The target is glutamyl-tRNA amidotransferase from the Parcubacteria group.

Target sequence: MSLQKNIEKDLQTALKDKHQGKLNTLRLLKSALHNKNIELKSKEELSDDQVIAIIRQEVKRRRDSIEAFQQGNRPELAEKEQREMDILSIYLPAMISEDALENIIDQVIAAGYDNFGQVMKEVMSRTEGKADGKTVQQLVKAKLST

Starting minibinder: MSERERYIAETLREIRRELRYIRENQPGHAKALLREVRDRLNAIMLEKEKEEFERDLDELEREFGEVVAGVVELQRELAKKTF

None of these binders has been made or tested; structures and binding effects alike are predictions.

## Mutant 1: Asn42Ser

Problem: Asn42, in binder helix 2, hydrogen-bonds to target Ser31 and Asn35. True or false: Asn42Ser is predicted to bind less well than the starting design, our incumbent.

Solution: True, far less well, and no reliable binding mode emerges. Serine's shorter reach may cost hydrogen bonds that this version of the binder needs.

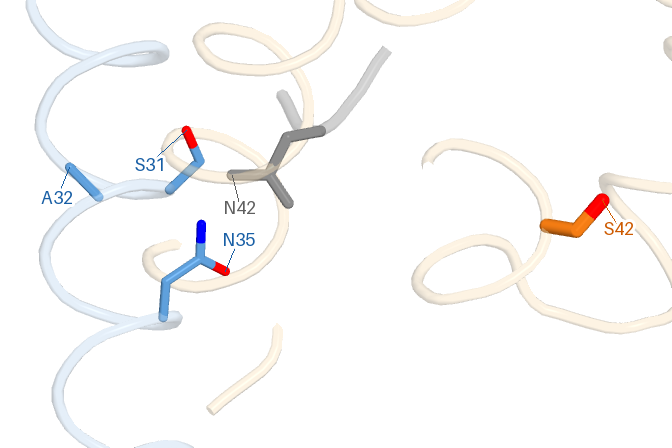
Asn42Ser overlaid near target Ser31 and Asn35, with the old side chain gray, the new one orange and target residues blue. In every panel, a dashed line is a polar contact in that particular model; the discussion ignores those that don't recur across predictions.

## Mutant 2: Glu3Arg

Problem: Glu3, in binder helix 1, rests against target Leu15 and Leu23, hydrogen-bonds to Gln20 and forms a salt bridge with Arg27. What is the expected outcome of Glu3Arg?

Solution: Probably diminished binding. Arginine touches only target Leu15, hydrogen-bonding to its backbone. A positive side chain likely makes a poor partner for target Arg27.

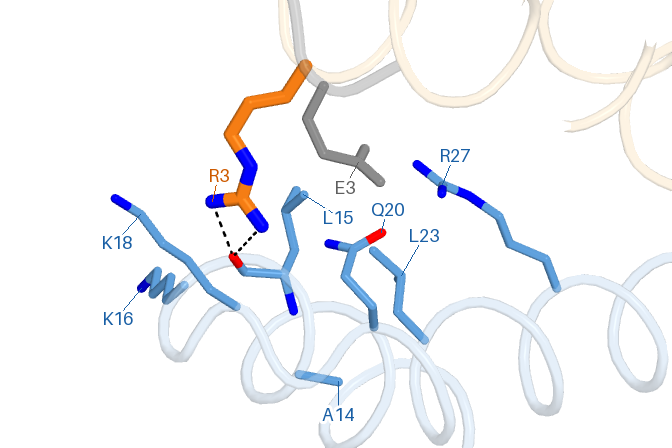
Glu3Arg with target Leu15, Gln20, Leu23 and Arg27.

## Mutant 3: Lys81Glu

Problem: Lys81, in binder helix 4, leans on target Ile38. Could you say whether Lys81Glu attaches better than the incumbent?

Solution: Yes, it is predicted to attach better, and becomes the incumbent. Glutamate still touches target Ile38, while binder Asp39 loses its salt bridge to target Arg61. These contacts do not explain the gain.

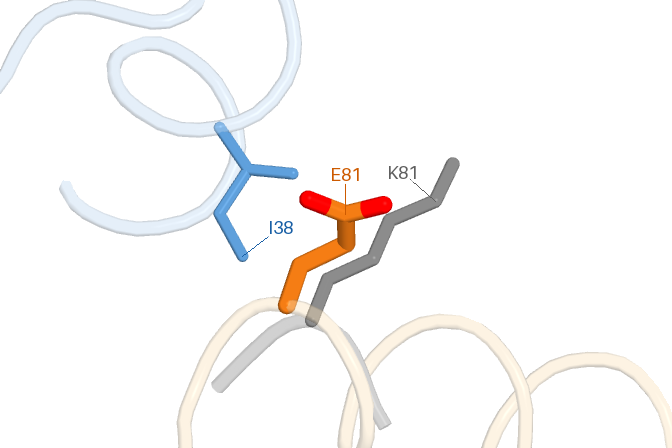
Lys81Glu beside target Ile38.

## Mutant 4: Glu36Phe/Asn42Ser

Problem: In binder helix 2, Glu36 lies near the like charges of target Glu81 and Glu84, and Asn42 hydrogen-bonds to target Asn35. Would Glu36Phe/Asn42Ser bind more weakly or more strongly than the incumbent?

Solution: More strongly, the prediction says, and both substitutions are kept. Phe36 nestles against target Phe69, Leu77 and Lys80, Ser42 only grazes target Ser31 and Asn35, and binder Glu47 regains a salt bridge to target Arg27. Trading repulsion for nonpolar contact plausibly helps, though neither substitution is tried alone on this background.

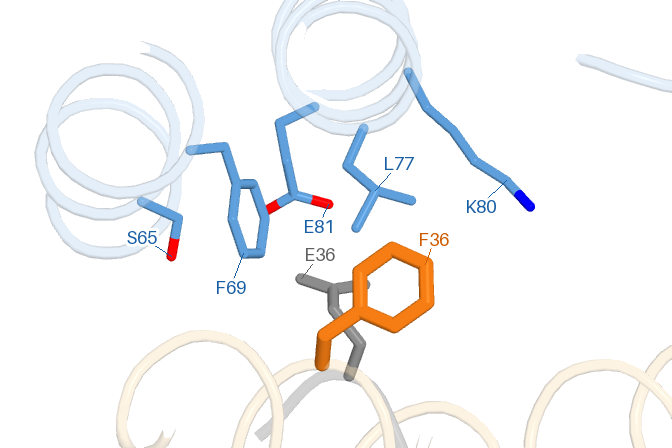
Glu36Phe with target Phe69, Leu77, Lys80 and Glu81.

## Mutant 5: His29Arg

Problem: His29, in a binder loop, fits against target Ala68, Phe69, Gly72 and Arg74. Classify the effect of His29Arg on binding as increased, decreased or unchanged.

Solution: Sharply decreased in the prediction, with no dependable placement on the target. A long, positive side chain probably suits this spot beside target Arg74 less than a compact, polar ring does.

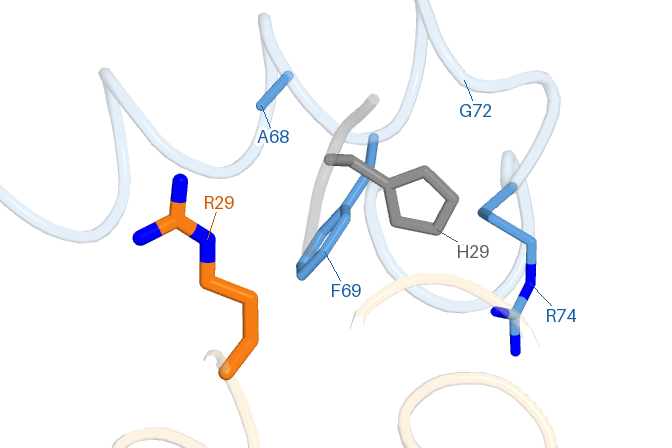
His29Arg overlaid near target Ala68, Phe69, Gly72 and Arg74.

## Mutant 6: Glu18Pro

Problem: Glu18, in binder helix 1, forms a salt bridge with target Arg74. Does Glu18Pro render the binder less effective?

Solution: No, it is predicted to be about equally effective, and the incumbent stays. Proline makes no lasting target contact, and binder Glu47 loses its bridge to target Arg27. Proline also tends to disrupt helices, so the tolerance is unexplained.

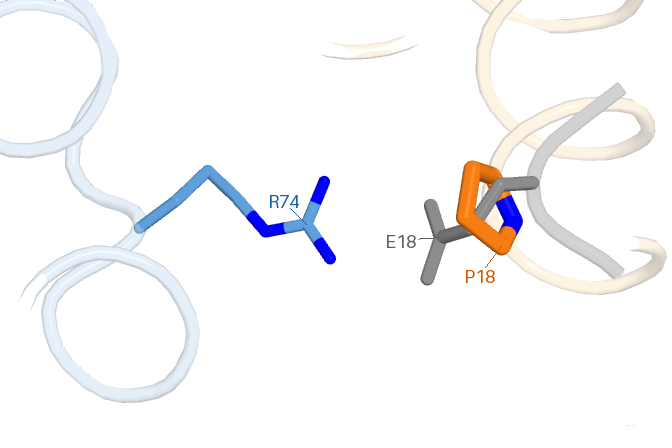
Glu18Pro near target Arg74.

## Mutant 7: Glu47Ser

Problem: Glu47, in binder helix 2, lies against target Arg27 and forms salt bridges with it and Lys30. True or false: Glu47Ser binds less well than the incumbent.

Solution: True; predicted binding falls steeply, and the complex is uncertain. Serine presumably lacks both the length and the charge to engage this basic pair.

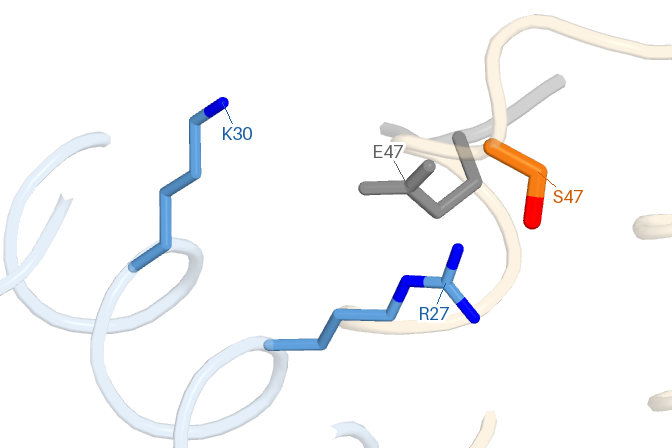
Glu47Ser near target Arg27 and Lys30.

## Mutant 8: Tyr21Glu

Problem: Tyr21, in binder helix 1, just brushes target Arg74. What is the expected outcome of Tyr21Glu?

Solution: Probably much diminished binding, without a trustworthy pose. So light a contact does not explain the loss; perhaps the ring supports the binder's own fold.

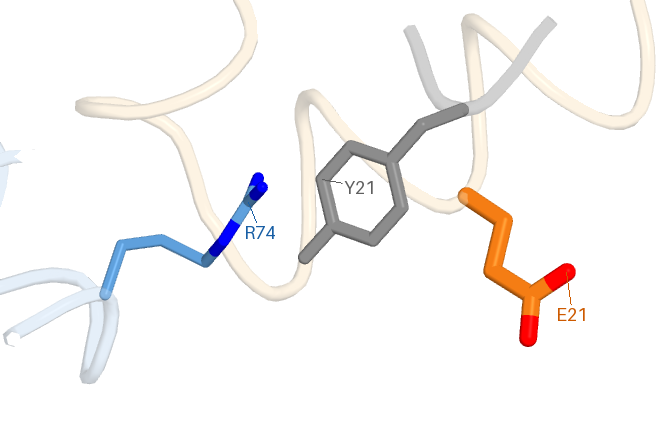
Tyr21Glu overlaid near target Arg74.

## Mutant 9: Leu33Asn/Phe36His

Problem: In binder helix 2, Leu33 and Phe36 both touch target Phe69, and Phe36 also meets Leu77 and Lys80. Can you say whether Leu33Asn/Phe36His attaches better than the incumbent?

Solution: No, it is predicted to attach far less well, in no convincing orientation. Polar side chains likely cover this greasy patch poorly, though the two effects cannot be separated.

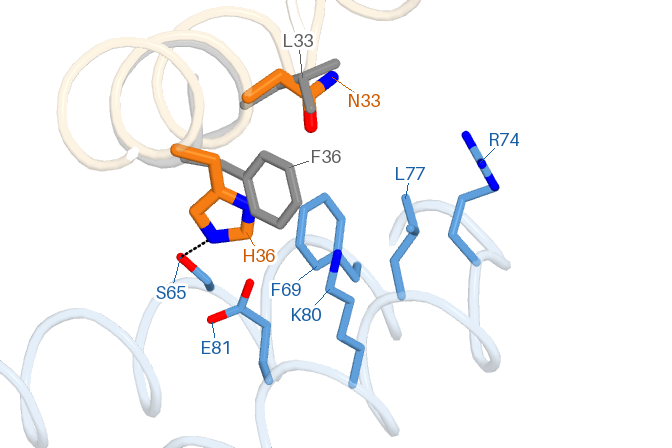
Leu33Asn/Phe36His near target Phe69, Leu77 and Lys80.

## Mutant 10: Phe36Asn

Problem: Binder Phe36 covers target Phe69, Leu77 and Lys80. Would Phe36Asn alone bind more weakly or more strongly than the incumbent?

Solution: More weakly, by prediction. Asparagine hydrogen-bonds to target Glu81 but gives up the ring's packing. Binder Glu3, Tyr7 and Glu14 also lose links to target Gln20, Asn24 and Lys80, respectively. One hydrogen bond apparently cannot replace a broad nonpolar contact.

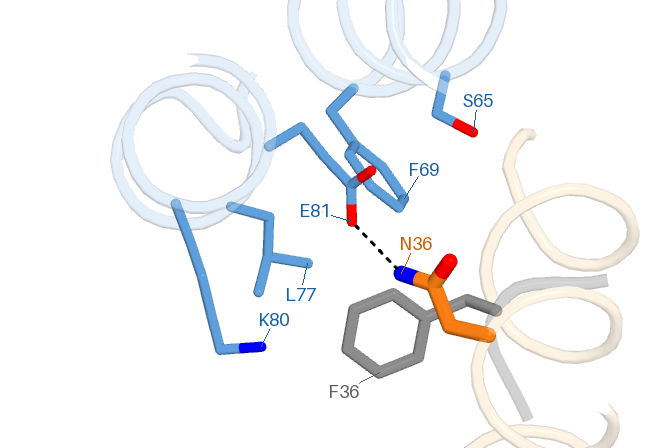
Phe36Asn with target Phe69, Leu77, Lys80 and Glu81.

## Mutant 11: Glu18Ala

Problem: Binder Glu18 still pairs with target Arg74. Classify the effect of Glu18Ala on binding as increased, decreased or unchanged.

Solution: Greatly decreased in the prediction, with no secure pose. Proline removed the same salt bridge without evident cost, so losing it cannot be the whole explanation.

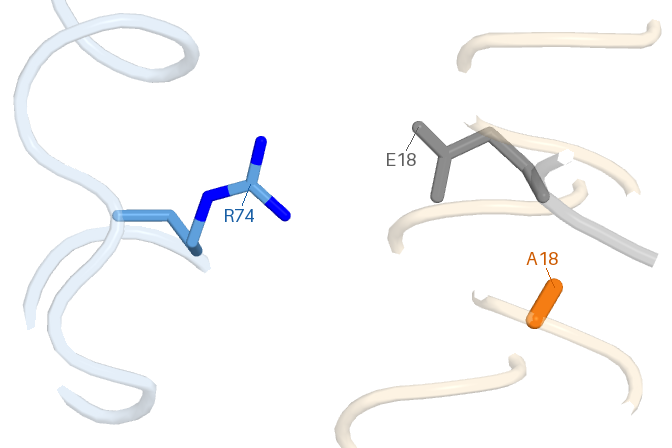
Glu18Ala near target Arg74.

## Mutant 12: Glu18Pro/His29Phe

Problem: Binder Glu18 and His29 both meet target Arg74, and His29 also touches Ala68, Phe69 and Gly72. Does Glu18Pro/His29Phe render the binder less effective?

Solution: Yes, far less effective by prediction, and its position is unresolved. Since Glu18Pro alone is tolerated, suspicion falls on His29Phe or the combination. Phenylalanine is bulkier than histidine and lacks its hydrogen-bonding nitrogens.

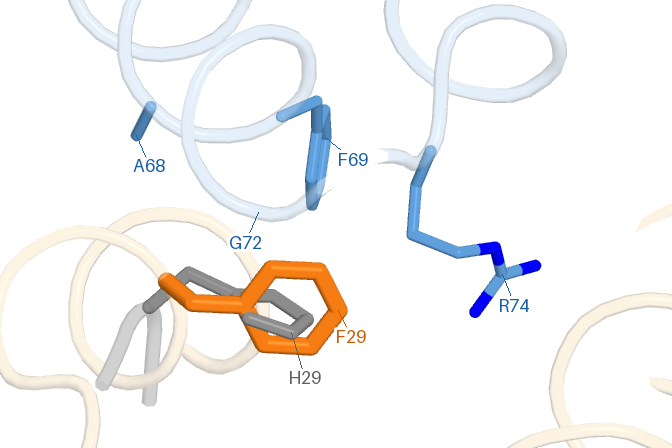
His29Phe near target Ala68, Phe69, Gly72 and Arg74.

## Mutant 13: Leu74Glu

Problem: Leu74, in binder helix 4, has no persistent target contact. True or false: Leu74Glu binds less well than the incumbent.

Solution: False; it is predicted to bind better, and becomes the incumbent. Glutamate makes no lasting contact either, so the interface offers no direct explanation. An effect on the binder's fold or overall charge is possible.

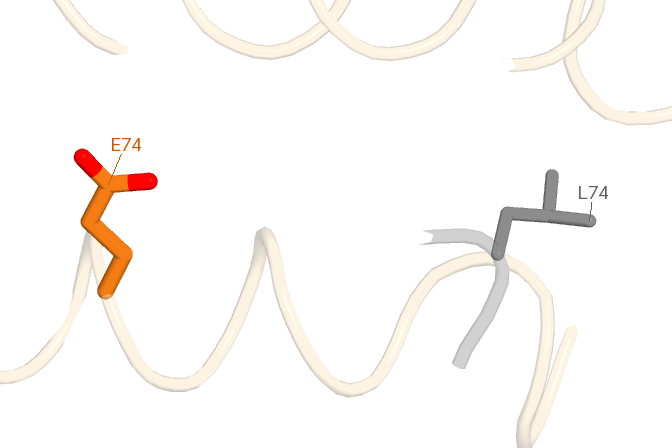
Leu74Glu with the two binders superimposed and no target residue close enough to draw.

## Mutant 14: Glu3Ile/Ser42Thr

Problem: Binder Glu3 touches target Leu15 and Leu23, hydrogen-bonds to Gln20 and pairs with Arg27. Binder Ser42 now hydrogen-bonds to target Asn35. What is the expected outcome of Glu3Ile/Ser42Thr?

Solution: Probably diminished binding. Ile3 rests on target Leu15 and Lys18, and Thr42 on Ser31, neither keeping its polar bonds. Binder Ala43 and Leu78 also slip off target Leu28 and Asn35, respectively. The lost bonds may matter, but either substitution could be responsible.

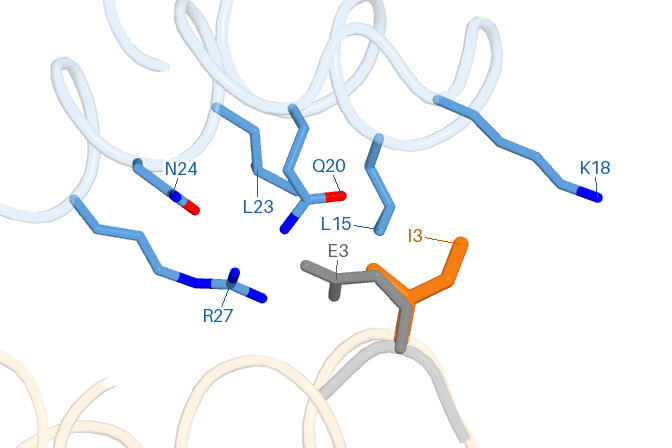
Glu3Ile with target Leu15, Lys18, Gln20 and Arg27.

## Mutant 15: Glu3Gln

Problem: Binder Glu3 bonds to target Gln20 and Arg27 while touching Leu15 and Leu23. Could you say whether Glu3Gln attaches better than the incumbent?

Solution: No, predicted binding is about as before, and the incumbent stays. Glutamine keeps contact with target Leu15 and hydrogen-bonds to Arg27. A polar partner for that arginine seems sufficient, even without a charge.

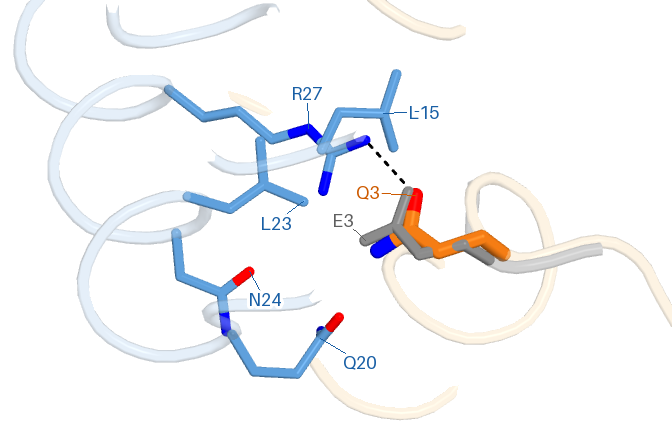
Glu3Gln with target Leu15, Gln20 and Arg27.

## Mutant 16: Tyr7Leu/Arg40Leu

Problem: Tyr7, in binder helix 1, lies against target Asn24 and Arg27. Arg40, in helix 2, touches target Leu28 and forms a salt bridge with Glu84, close to the like charge of Lys80. Would Tyr7Leu/Arg40Leu bind more weakly or more strongly than the incumbent?

Solution: Much more weakly, the prediction suggests, with no credible complex. Leucine supplies neither an aromatic face nor a charge; either loss, or both, could account for this.

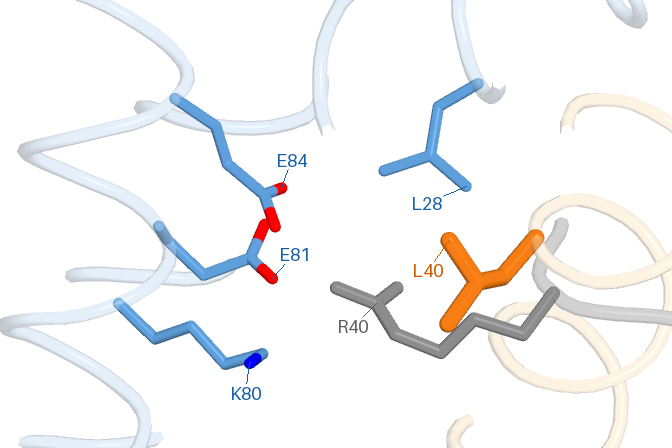
Arg40Leu overlaid near target Leu28, Lys80 and Glu84.

## Mutant 17: Tyr7Ala/Arg38Lys

Problem: Binder Tyr7 rests on target Asn24 and Arg27, while Arg38, in helix 2, sits near the like charge of target Arg61. Classify the effect of Tyr7Ala/Arg38Lys as increased, decreased or unchanged binding.

Solution: Decreased, by prediction. Ala7 scarcely reaches target Gln20 and Arg27, and Lys38 has no stable target contact. Binder Glu3 loses target Leu15 and Gln20, and binder Arg4 approaches the like charge of target Arg27. The tyrosine may steady helix 1 on the target, though its role is not isolated.

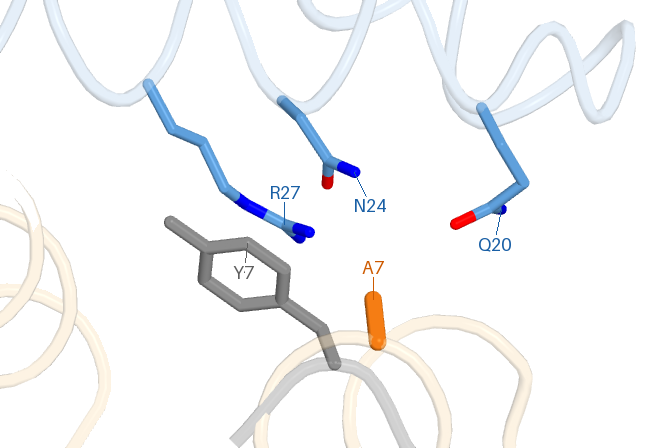
Tyr7Ala with target Gln20, Asn24 and Arg27.

## What the target wants

The best design carries Glu36Phe/Asn42Ser/Leu74Glu/Lys81Glu. It is predicted to bind far better than the start, through a confidently modelled interface.

Final sequence: MSERERYIAETLREIRRELRYIRENQPGHAKALLRFVRDRLSAIMLEKEKEEFERDLDELEREFGEVVAGVVEEQRELAKETF

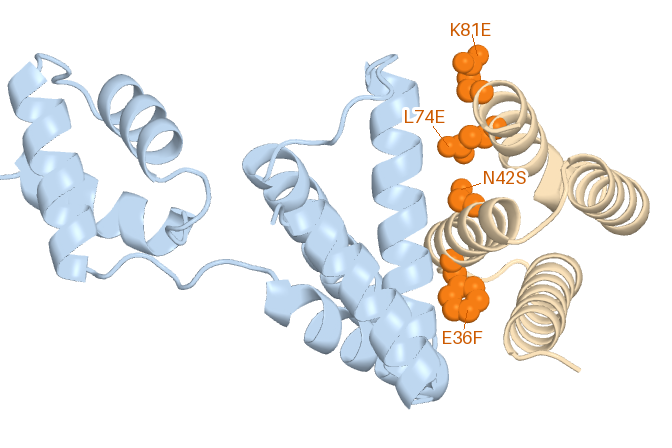
The final complex, with the target pale blue, the binder pale orange and the substituted side chains as orange spheres.

The predictions favor nonpolar cover for the patch around target Phe69 and Leu77, supplied by binder Leu33 and Phe36. Beside it, they favor the compact, polar His29, which in the final model hydrogen-bonds to target Arg74, with binder Tyr21 packed against the same arginine.

Around target Arg27, they favor an acid at binder position 47 and glutamate or glutamine at 3. Binder Tyr7 and Arg40 appear worth keeping, though each is changed only alongside another substitution. Serine at binder position 42 suits the later background but not the original one, and glutamates at 74 and 81 are favored for reasons the contacts leave open.

The predictions discourage arginine at binder positions 3 and 29, small polar residues at 36 and 47, and glutamate at 21. Position 18 calls for caution: proline is tolerated on its own, yet alanine is not.